# Substitutions in a minibinder against a DUF1844 domain-containing protein

We began with a helical minibinder of 92 residues, lying against the helices of a DUF1844 domain-containing protein.

The target: MKPNDDAAMSGEPEQTPERPTPAFGTLLPMRDLAFSMLSLLIETAAGNLHSEAPPRDAAPDLREARCAIDAANALLASVKPILENEATLAIEGMLTQLQIEYVRSLSKTR

The starting binder: SELKKEIEELLEKLRENANDKKARRKIIKEIYRVLKKHLEEAVKKNPNLEYLVDHGSLRRFILAIANYGDRLEEYIEQVKKIVDKVEELEKQ

Here is the predicted structure of the unmutated complex.
Amino acid sequence: MKPNDDAAMSGEPEQTPERPTPAFGTLLPMRDLAFSMLSLLIETAAGNLHSEAPPRDAAPDLREARCAIDAANALLASVKPILENEATLAIEGMLTQLQIEYVRSLSKTR
Amino acid sequence: SELKKEIEELLEKLRENANDKKARRKIIKEIYRVLKKHLEEAVKKNPNLEYLVDHGSLRRFILAIANYGDRLEEYIEQVKKIVDKVEELEKQ
């Protein structure tokens, strides 16, 4: 009779070895990552266009807003195949509104 | 305005063909053509509007509407709002 099968047999190959090597590839699926990055770029652009937003103490920065919009458009073009069609349409609509607001803000900064 | 009247006529044709994806696509292309032509003329007076013509998000948004017949009224209202905003920018 083997001494203490519970400690030796049940734990080694199936319990603790989930981390025999550090997990380098524990990453978000690209659909989730792309959506998070697009959302963050959109938020950044909006924050730099809304001079009247109460939580912001700094003036709007139209160069930052333009960069964020352009980056979001480029990223969307790359990740479109992995996004749902409705998500893509919603993002295109938001970017369109941000581009319109950017042009409007240029008129205000004369 | 002439732009708003022309776009609204095309949007009504879009409603009448809501169940026909091929017809929706054709009508949506015409809506964009009318809007793009208007914007290209408006850029002559306000070069800042070029951003709306050259960067593609407006084009992609409008053209993609043809794929979504079951939320068409929501998208029609968004197109109307875009046209209103474009006209506001031109008058500034």

All structures and effects on binding here were computed, and none was tested experimentally.

The binder's third helix laid Y51 and L52 against target V103 and its neighbors. Its fourth brought S57, R60 and F61 to the target's stretch from L89 to T96. Loop residues Y68 and R71 met target E86, while the fifth helix reached target I100 and R104. Every substitution that follows was in the binder.

## Trial 1: L52->M, F61->M

Edited by L52->M and F61->M, the binder was predicted to bind far less strongly. Binder L52 had rested on target Q99, I100 and V103, and binder F61 on target L89, E92 and G93. Flexible methionines may have filled those places poorly, but no reliable pose emerged to check.

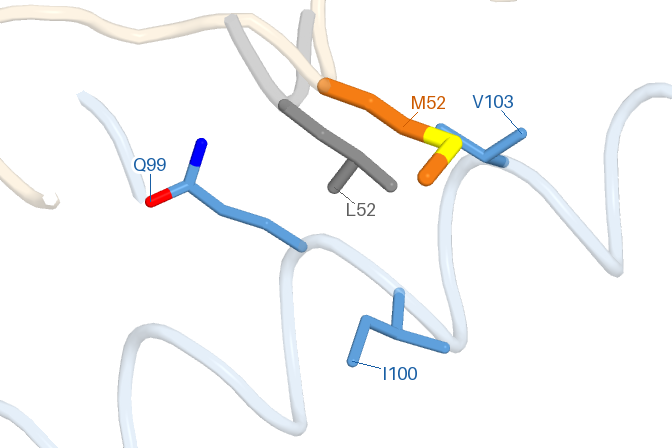
L52->M, overlaid on the earlier pose near target Q99, I100 and V103, with the old side chain gray, the new one orange and target residues blue. The close-ups each come from a single predicted structure, whose polar contacts are dashed; the text goes by what most predictions agree on, which may be fewer bonds.

## Trial 2: R60->H, I82->Q, L89->I

The computed effect of R60->H, I82->Q and L89->I was strongly unfavorable, and the binder's placement was uncertain. Binder R60 had formed a salt bridge with target E92, which a shorter, mostly neutral histidine would struggle to replace. Glutamine also put a polar group where isoleucine had touched target T96 and I100.

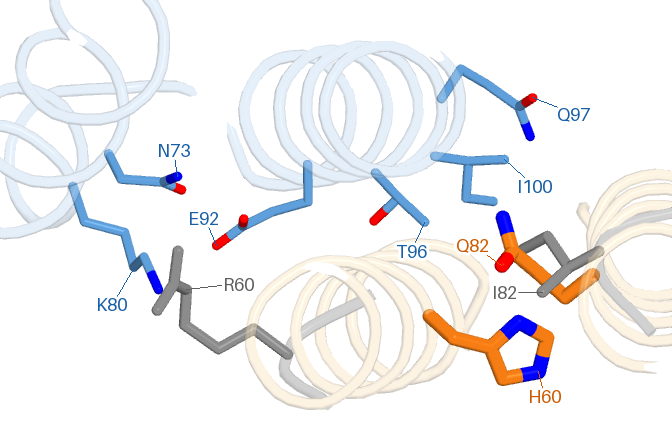
R60->H and I82->Q, overlaid on the earlier pose near target E92, T96 and I100.

## Trial 3: Y68->F, I82->L, L89->I

Swapped into the running best, Y68->F, I82->L and L89->I severely impaired predicted binding. The tyrosine had hydrogen-bonded to the backbone of target N85 and E86, using a hydroxyl that phenylalanine lacks. The other substitutions changed only branching. Without a trustworthy pose, the cause stayed open.

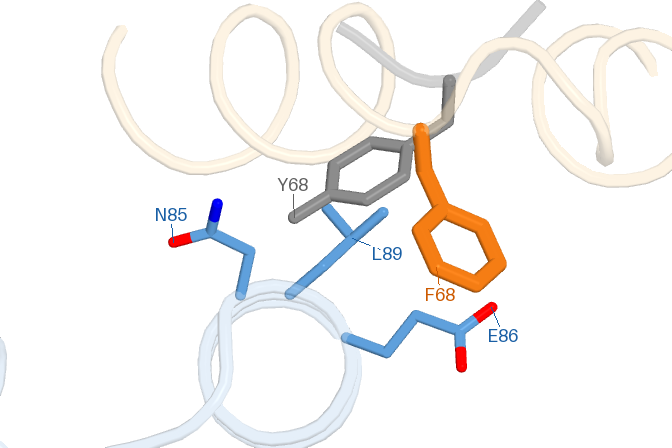
Y68->F, overlaid on the earlier pose beside target N85, E86 and L89.

## Trial 4: N46->D, L52->I, S57->N

With N46->D, L52->I and S57->N, the binder was expected to bind more strongly. The serine had hydrogen-bonded to target E92 and T96. The longer asparagine, whose amide both donates and accepts, linked target N73, E92 and Q99, which plausibly helped. Binder I52 kept contact with target I100 and V103, while binder D46 only grazed target S107 and R110. All three were carried forward in the new running best.

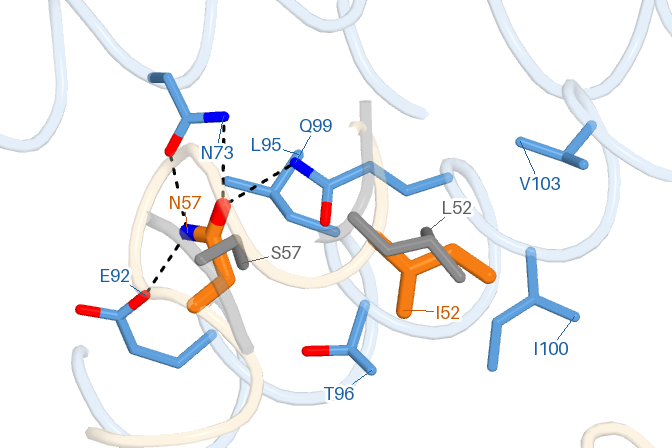
S57->N and L52->I among target N73, E92, Q99, I100 and V103.

## Trial 5: H55->Y, N57->H, L89->W

The modeled effect of H55->Y, N57->H and L89->W was very unfavorable. The tyrosine added a hydrogen bond to target D70, and the tryptophan still leaned on target R104. But the histidine lost asparagine's bond to target Q99, and binder Y68 and Y75 lost theirs to target E86. Perhaps the bulkier rings disturbed the fit.

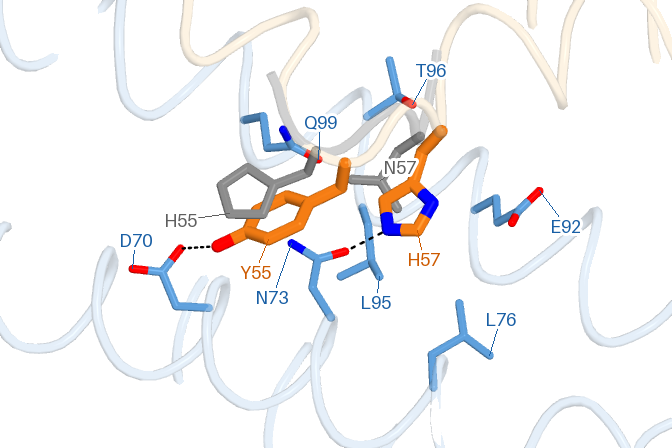
N57->H and H55->Y near target D70, N73, E92 and Q99.

## Trial 6: N57->T, R71->Y

Introducing N57->T and R71->Y sharply weakened predicted binding and left the pose unresolved. Threonine was probably too short to link target N73, E92 and Q99, and tyrosine could not replace arginine's salt bridge to target E86.

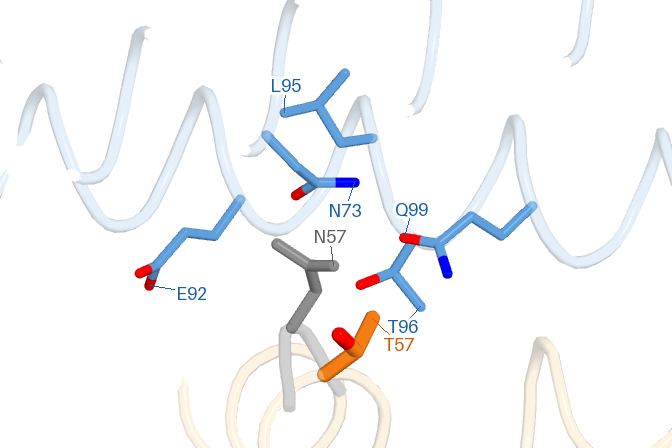
N57->T near target N73, E92 and Q99.

## Trial 7: Y51->E, N57->H, R71->H

Given Y51->E, N57->H and R71->H, the binder was predicted to bind much more weakly, with no dependable pose. Binder Y51 had hydrogen-bonded to target R66 and D70 and lain against target Y102 and V103. Glutamate removed that ring and risked repelling target D70, while the histidines replaced other polar anchors.

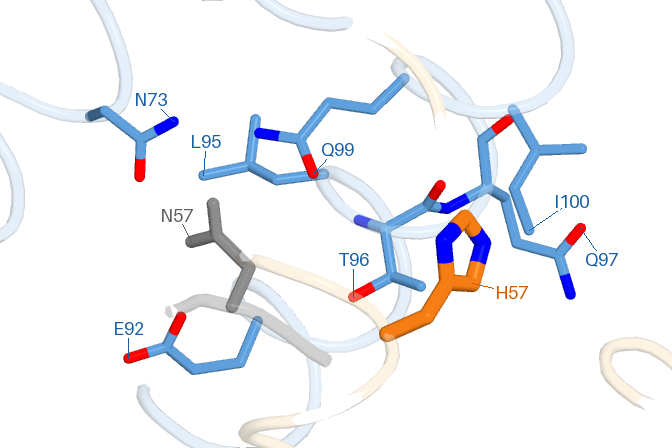
N57->H, overlaid on the earlier pose near target N73, E92 and Q99.

## Trial 8: N48->S, H55->Y, E88->G

For N48->S, H55->Y and E88->G, the computed effect was heavily unfavorable. The original residues had touched target L106, N73 and R104, respectively. Glycine removed the salt bridge to target R104 and may have loosened the helix, though the pose was too uncertain to tell.

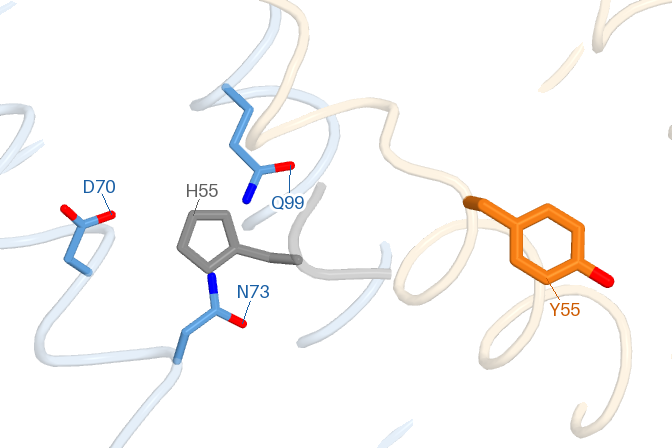
H55->Y, overlaid on the earlier pose near target D70, N73 and Q99.

## Trial 9: H55->K, R60->H

Placed in the running best, H55->K and R60->H greatly impaired modeled binding. The lysine left target N73 and brought its positive charge near target R66. The new histidine only brushed target E92, so the salt bridge vanished, as did binder N57's hydrogen bond to that glutamate. Both substitutions seemed poorly matched to the local charges.

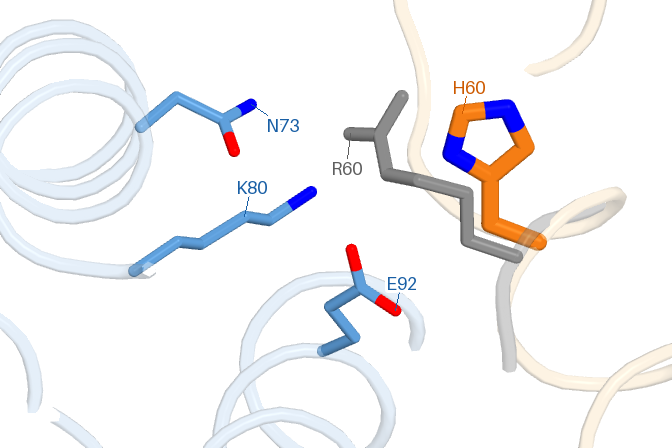
R60->H near target N73, K80 and E92.

## Trial 10: N48->Q, F61->D, L89->A

With N48->Q, F61->D and L89->A, far weaker binding was expected, and no convincing pose was found. Aspartate replaced a hydrophobic ring with a negative charge beside target E92, a likely clash of charges. Alanine also shortened the side chain that had met target R104.

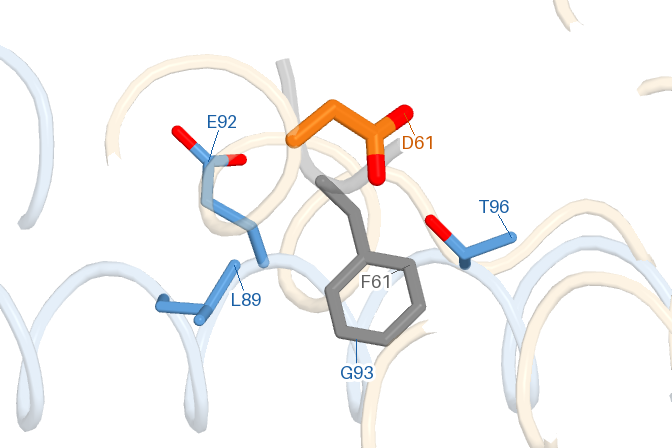
F61->D, overlaid on the earlier pose beside target L89, E92 and G93.

## Trial 11: N57->H, R60->H

The predicted effect of N57->H and R60->H was strongly unfavorable, again with uncertain placement. Both original side chains had engaged target E92, so changing them together probably undermined the hold on that glutamate.

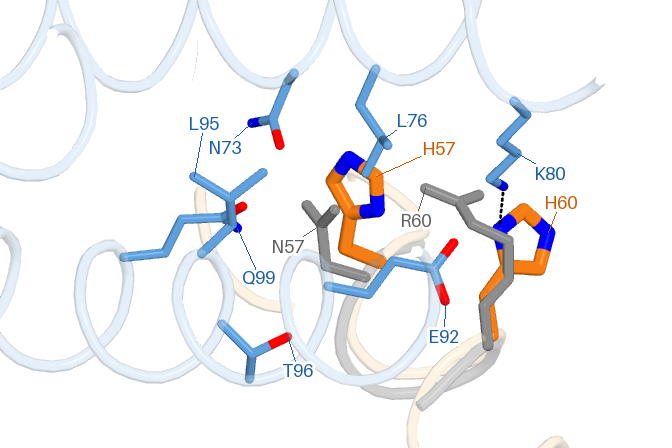
N57->H and R60->H near target N73, E92 and Q99.

## Trial 12: F61->I, R71->V

Swapping in F61->I and R71->V cut predicted binding steeply, without yielding a credible pose. Isoleucine lacked the flat ring that had covered target L89 and G93, and valine had no charge to offer target E86.

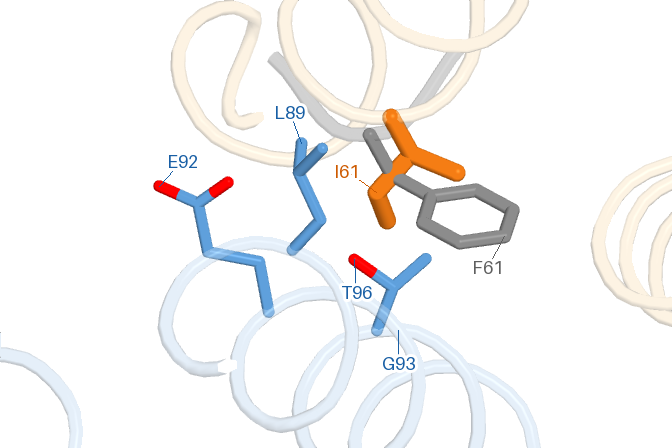
F61->I beside target L89, E92, G93 and T96.

## Trial 13: N48->A, Y75->F

Edited by N48->A and Y75->F, the binder was expected to bind far less strongly. Alanine scarcely reached target L106, where asparagine had nestled. Phenylalanine lost both the tyrosine's hydrogen bond to target E86 and its contact with target L89. Contact thus thinned at both ends of the interface, and either end may have mattered.

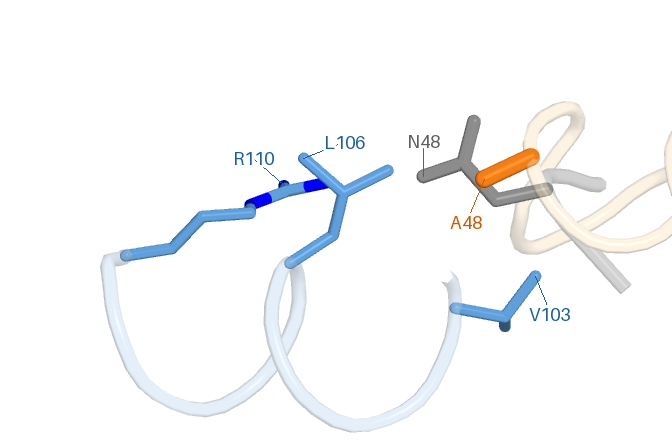
N48->A near target V103, L106 and R110.

## Trial 14: R25->K, N48->D, H55->S

The computed effect of R25->K, N48->D and H55->S was roughly null. Aspartate stayed against target L106 and added a salt bridge to target R110. Serine traded contact with target N73 for a hydrogen bond to target Q99, and binder position 25 remained out of contact. Lost bonds to target E92 and E86 may have offset the gains. The running best was retained.

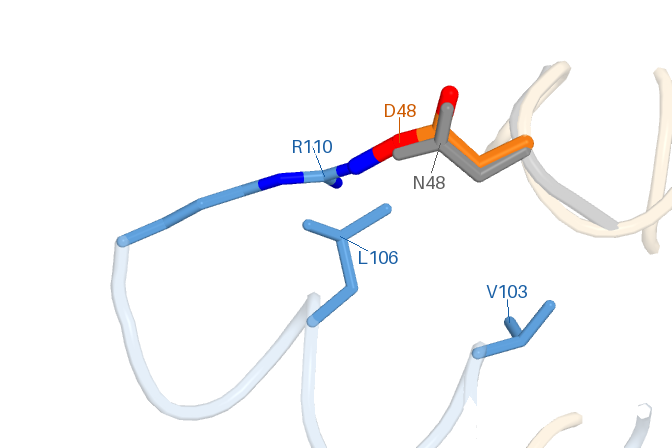
N48->D near target V103, L106 and R110.

## Trial 15: I52->R, R60->A, E88->A

In the running best, I52->R, R60->A and E88->A badly impaired predicted binding and left the pose in doubt. Arginine was probably ill suited to hydrophobic target I100 and V103, and the alanines could not form the salt bridges to target E92 and R104.

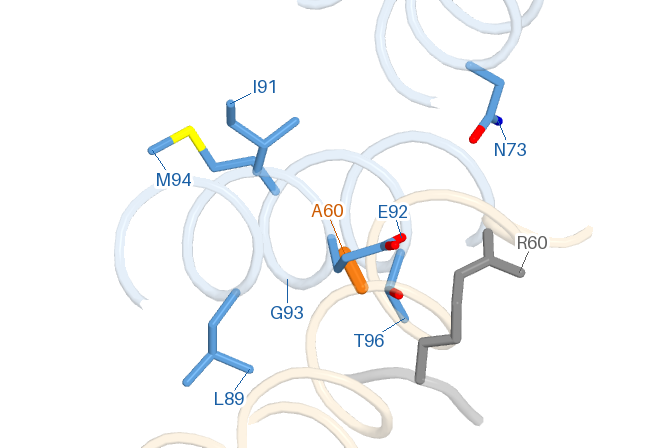
R60->A, overlaid on the earlier pose near target N73 and E92.

## Trial 16: L35->F, K85->M

With L35->F and K85->M, the binder was predicted to bind more strongly. The lysine had bonded to target Q97 and E101 but sat near the like charge of target R104. Neutral methionine lay along target Q97, I100 and E101, while binder K81 took over hydrogen bonding to target Q97. Relief of repulsion may have helped. Binder position 35 made no steady target contact before or after, though an indirect contribution was possible. Both substitutions joined the running best.

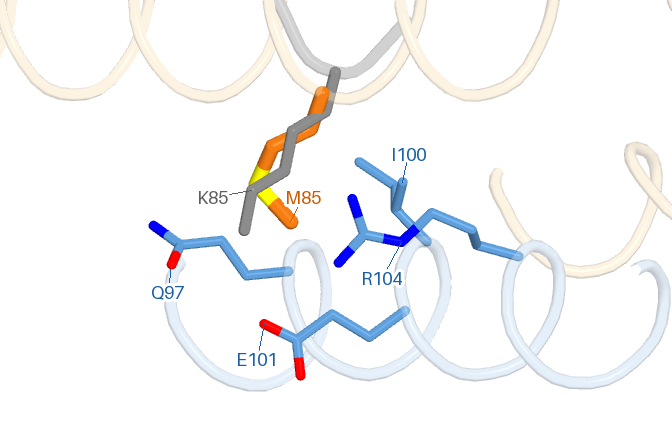
K85->M among target Q97, I100, E101 and R104.

## Trial 17: N48->A, F61->I

The modeled effect of N48->A and F61->I was very unfavorable. Alanine again only grazed target L106. Isoleucine touched target T96 but gave up the ring's contact with target L89, and binder N57 lost its hydrogen bonds to target E92 and Q99. This suggested that shape mattered here, beyond hydrophobicity.

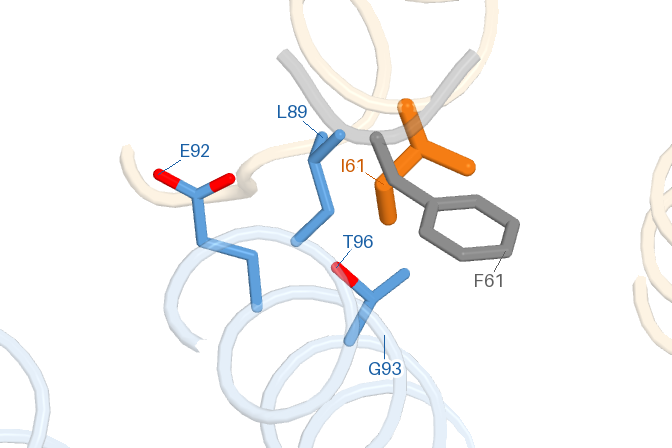
F61->I against target L89, E92, G93 and T96.

## Trial 18: N57->L, R60->G, L89->A

Swapped in, N57->L, R60->G and L89->A greatly reduced predicted binding. The binder shifted, leaving the leucine and alanine without steady contacts and the glycine just brushing target T96. Losing the polar bonds around target E92 probably helped unseat it.

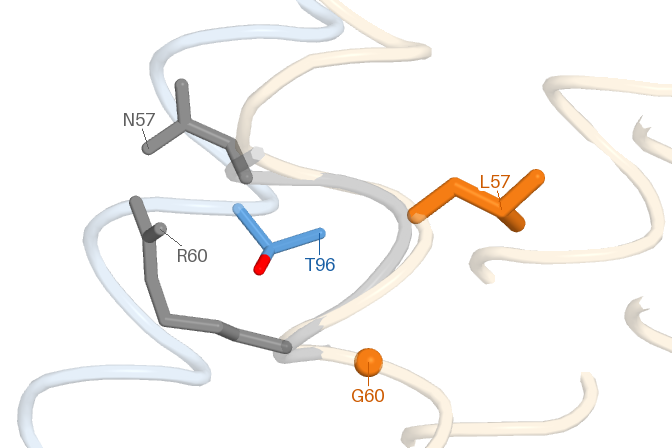
N57->L and R60->G near target T96, with the old binder overlaid on the new pose.

## Trial 19: A64->K, K81->G, I82->V

Given A64->K, K81->G and I82->V, the binder was expected to bind much more weakly. The new lysine kept alanine's contact with target L89 and bonded to target T88 and E92, but approached positively charged target K80. Glycine abandoned target Q97, and valine lost target T96. Those costs apparently outweighed the new bonds.

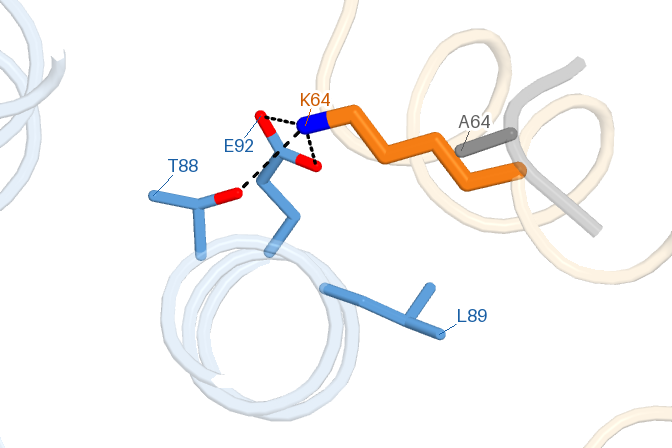
A64->K near target T88, L89 and E92.

## What this target wants from a binder

The best design came from trial 16 and carried L35->F, N46->D, L52->I, S57->N and K85->M. It had a confidently modeled interface and was predicted to bind far better than the start.

Its sequence: SELKKEIEELLEKLRENANDKKARRKIIKEIYRVFKKHLEEAVKKDPNLEYIVDHGNLRRFILAIANYGDRLEEYIEQVKKIVDMVEELEKQ

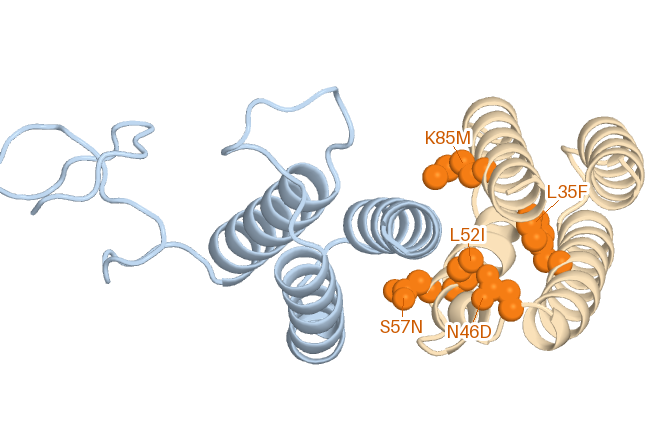
The final complex, with the target pale blue, the binder pale orange and the changed side chains as orange spheres.

Because substitutions always came in groups, the lessons about single positions are inferences. At the center, the predictions favored binder N57 linking target N73, E92 and Q99, binder R60 pairing with target E92, and binder F61 covering target L89 and G93.

Along target I100 and V103, they favored hydrophobic side chains at binder positions 52, 82 and 85, with binder K81 bonding to target Q97. At the edges, they favored keeping binder Y51 against target R66 and D70, asparagine or aspartate at binder position 48 against target L106, and binder Y68, R71 and Y75 around target E86 and L89.

The predictions argued against histidine at binder positions 57 and 60, losing the ring at 61, and trimming contact residues to alanine or glycine. They also suggested avoiding new positive charge near target R66 or K80. An added hydrogen bond or salt bridge was not enough when established contacts were lost along with it.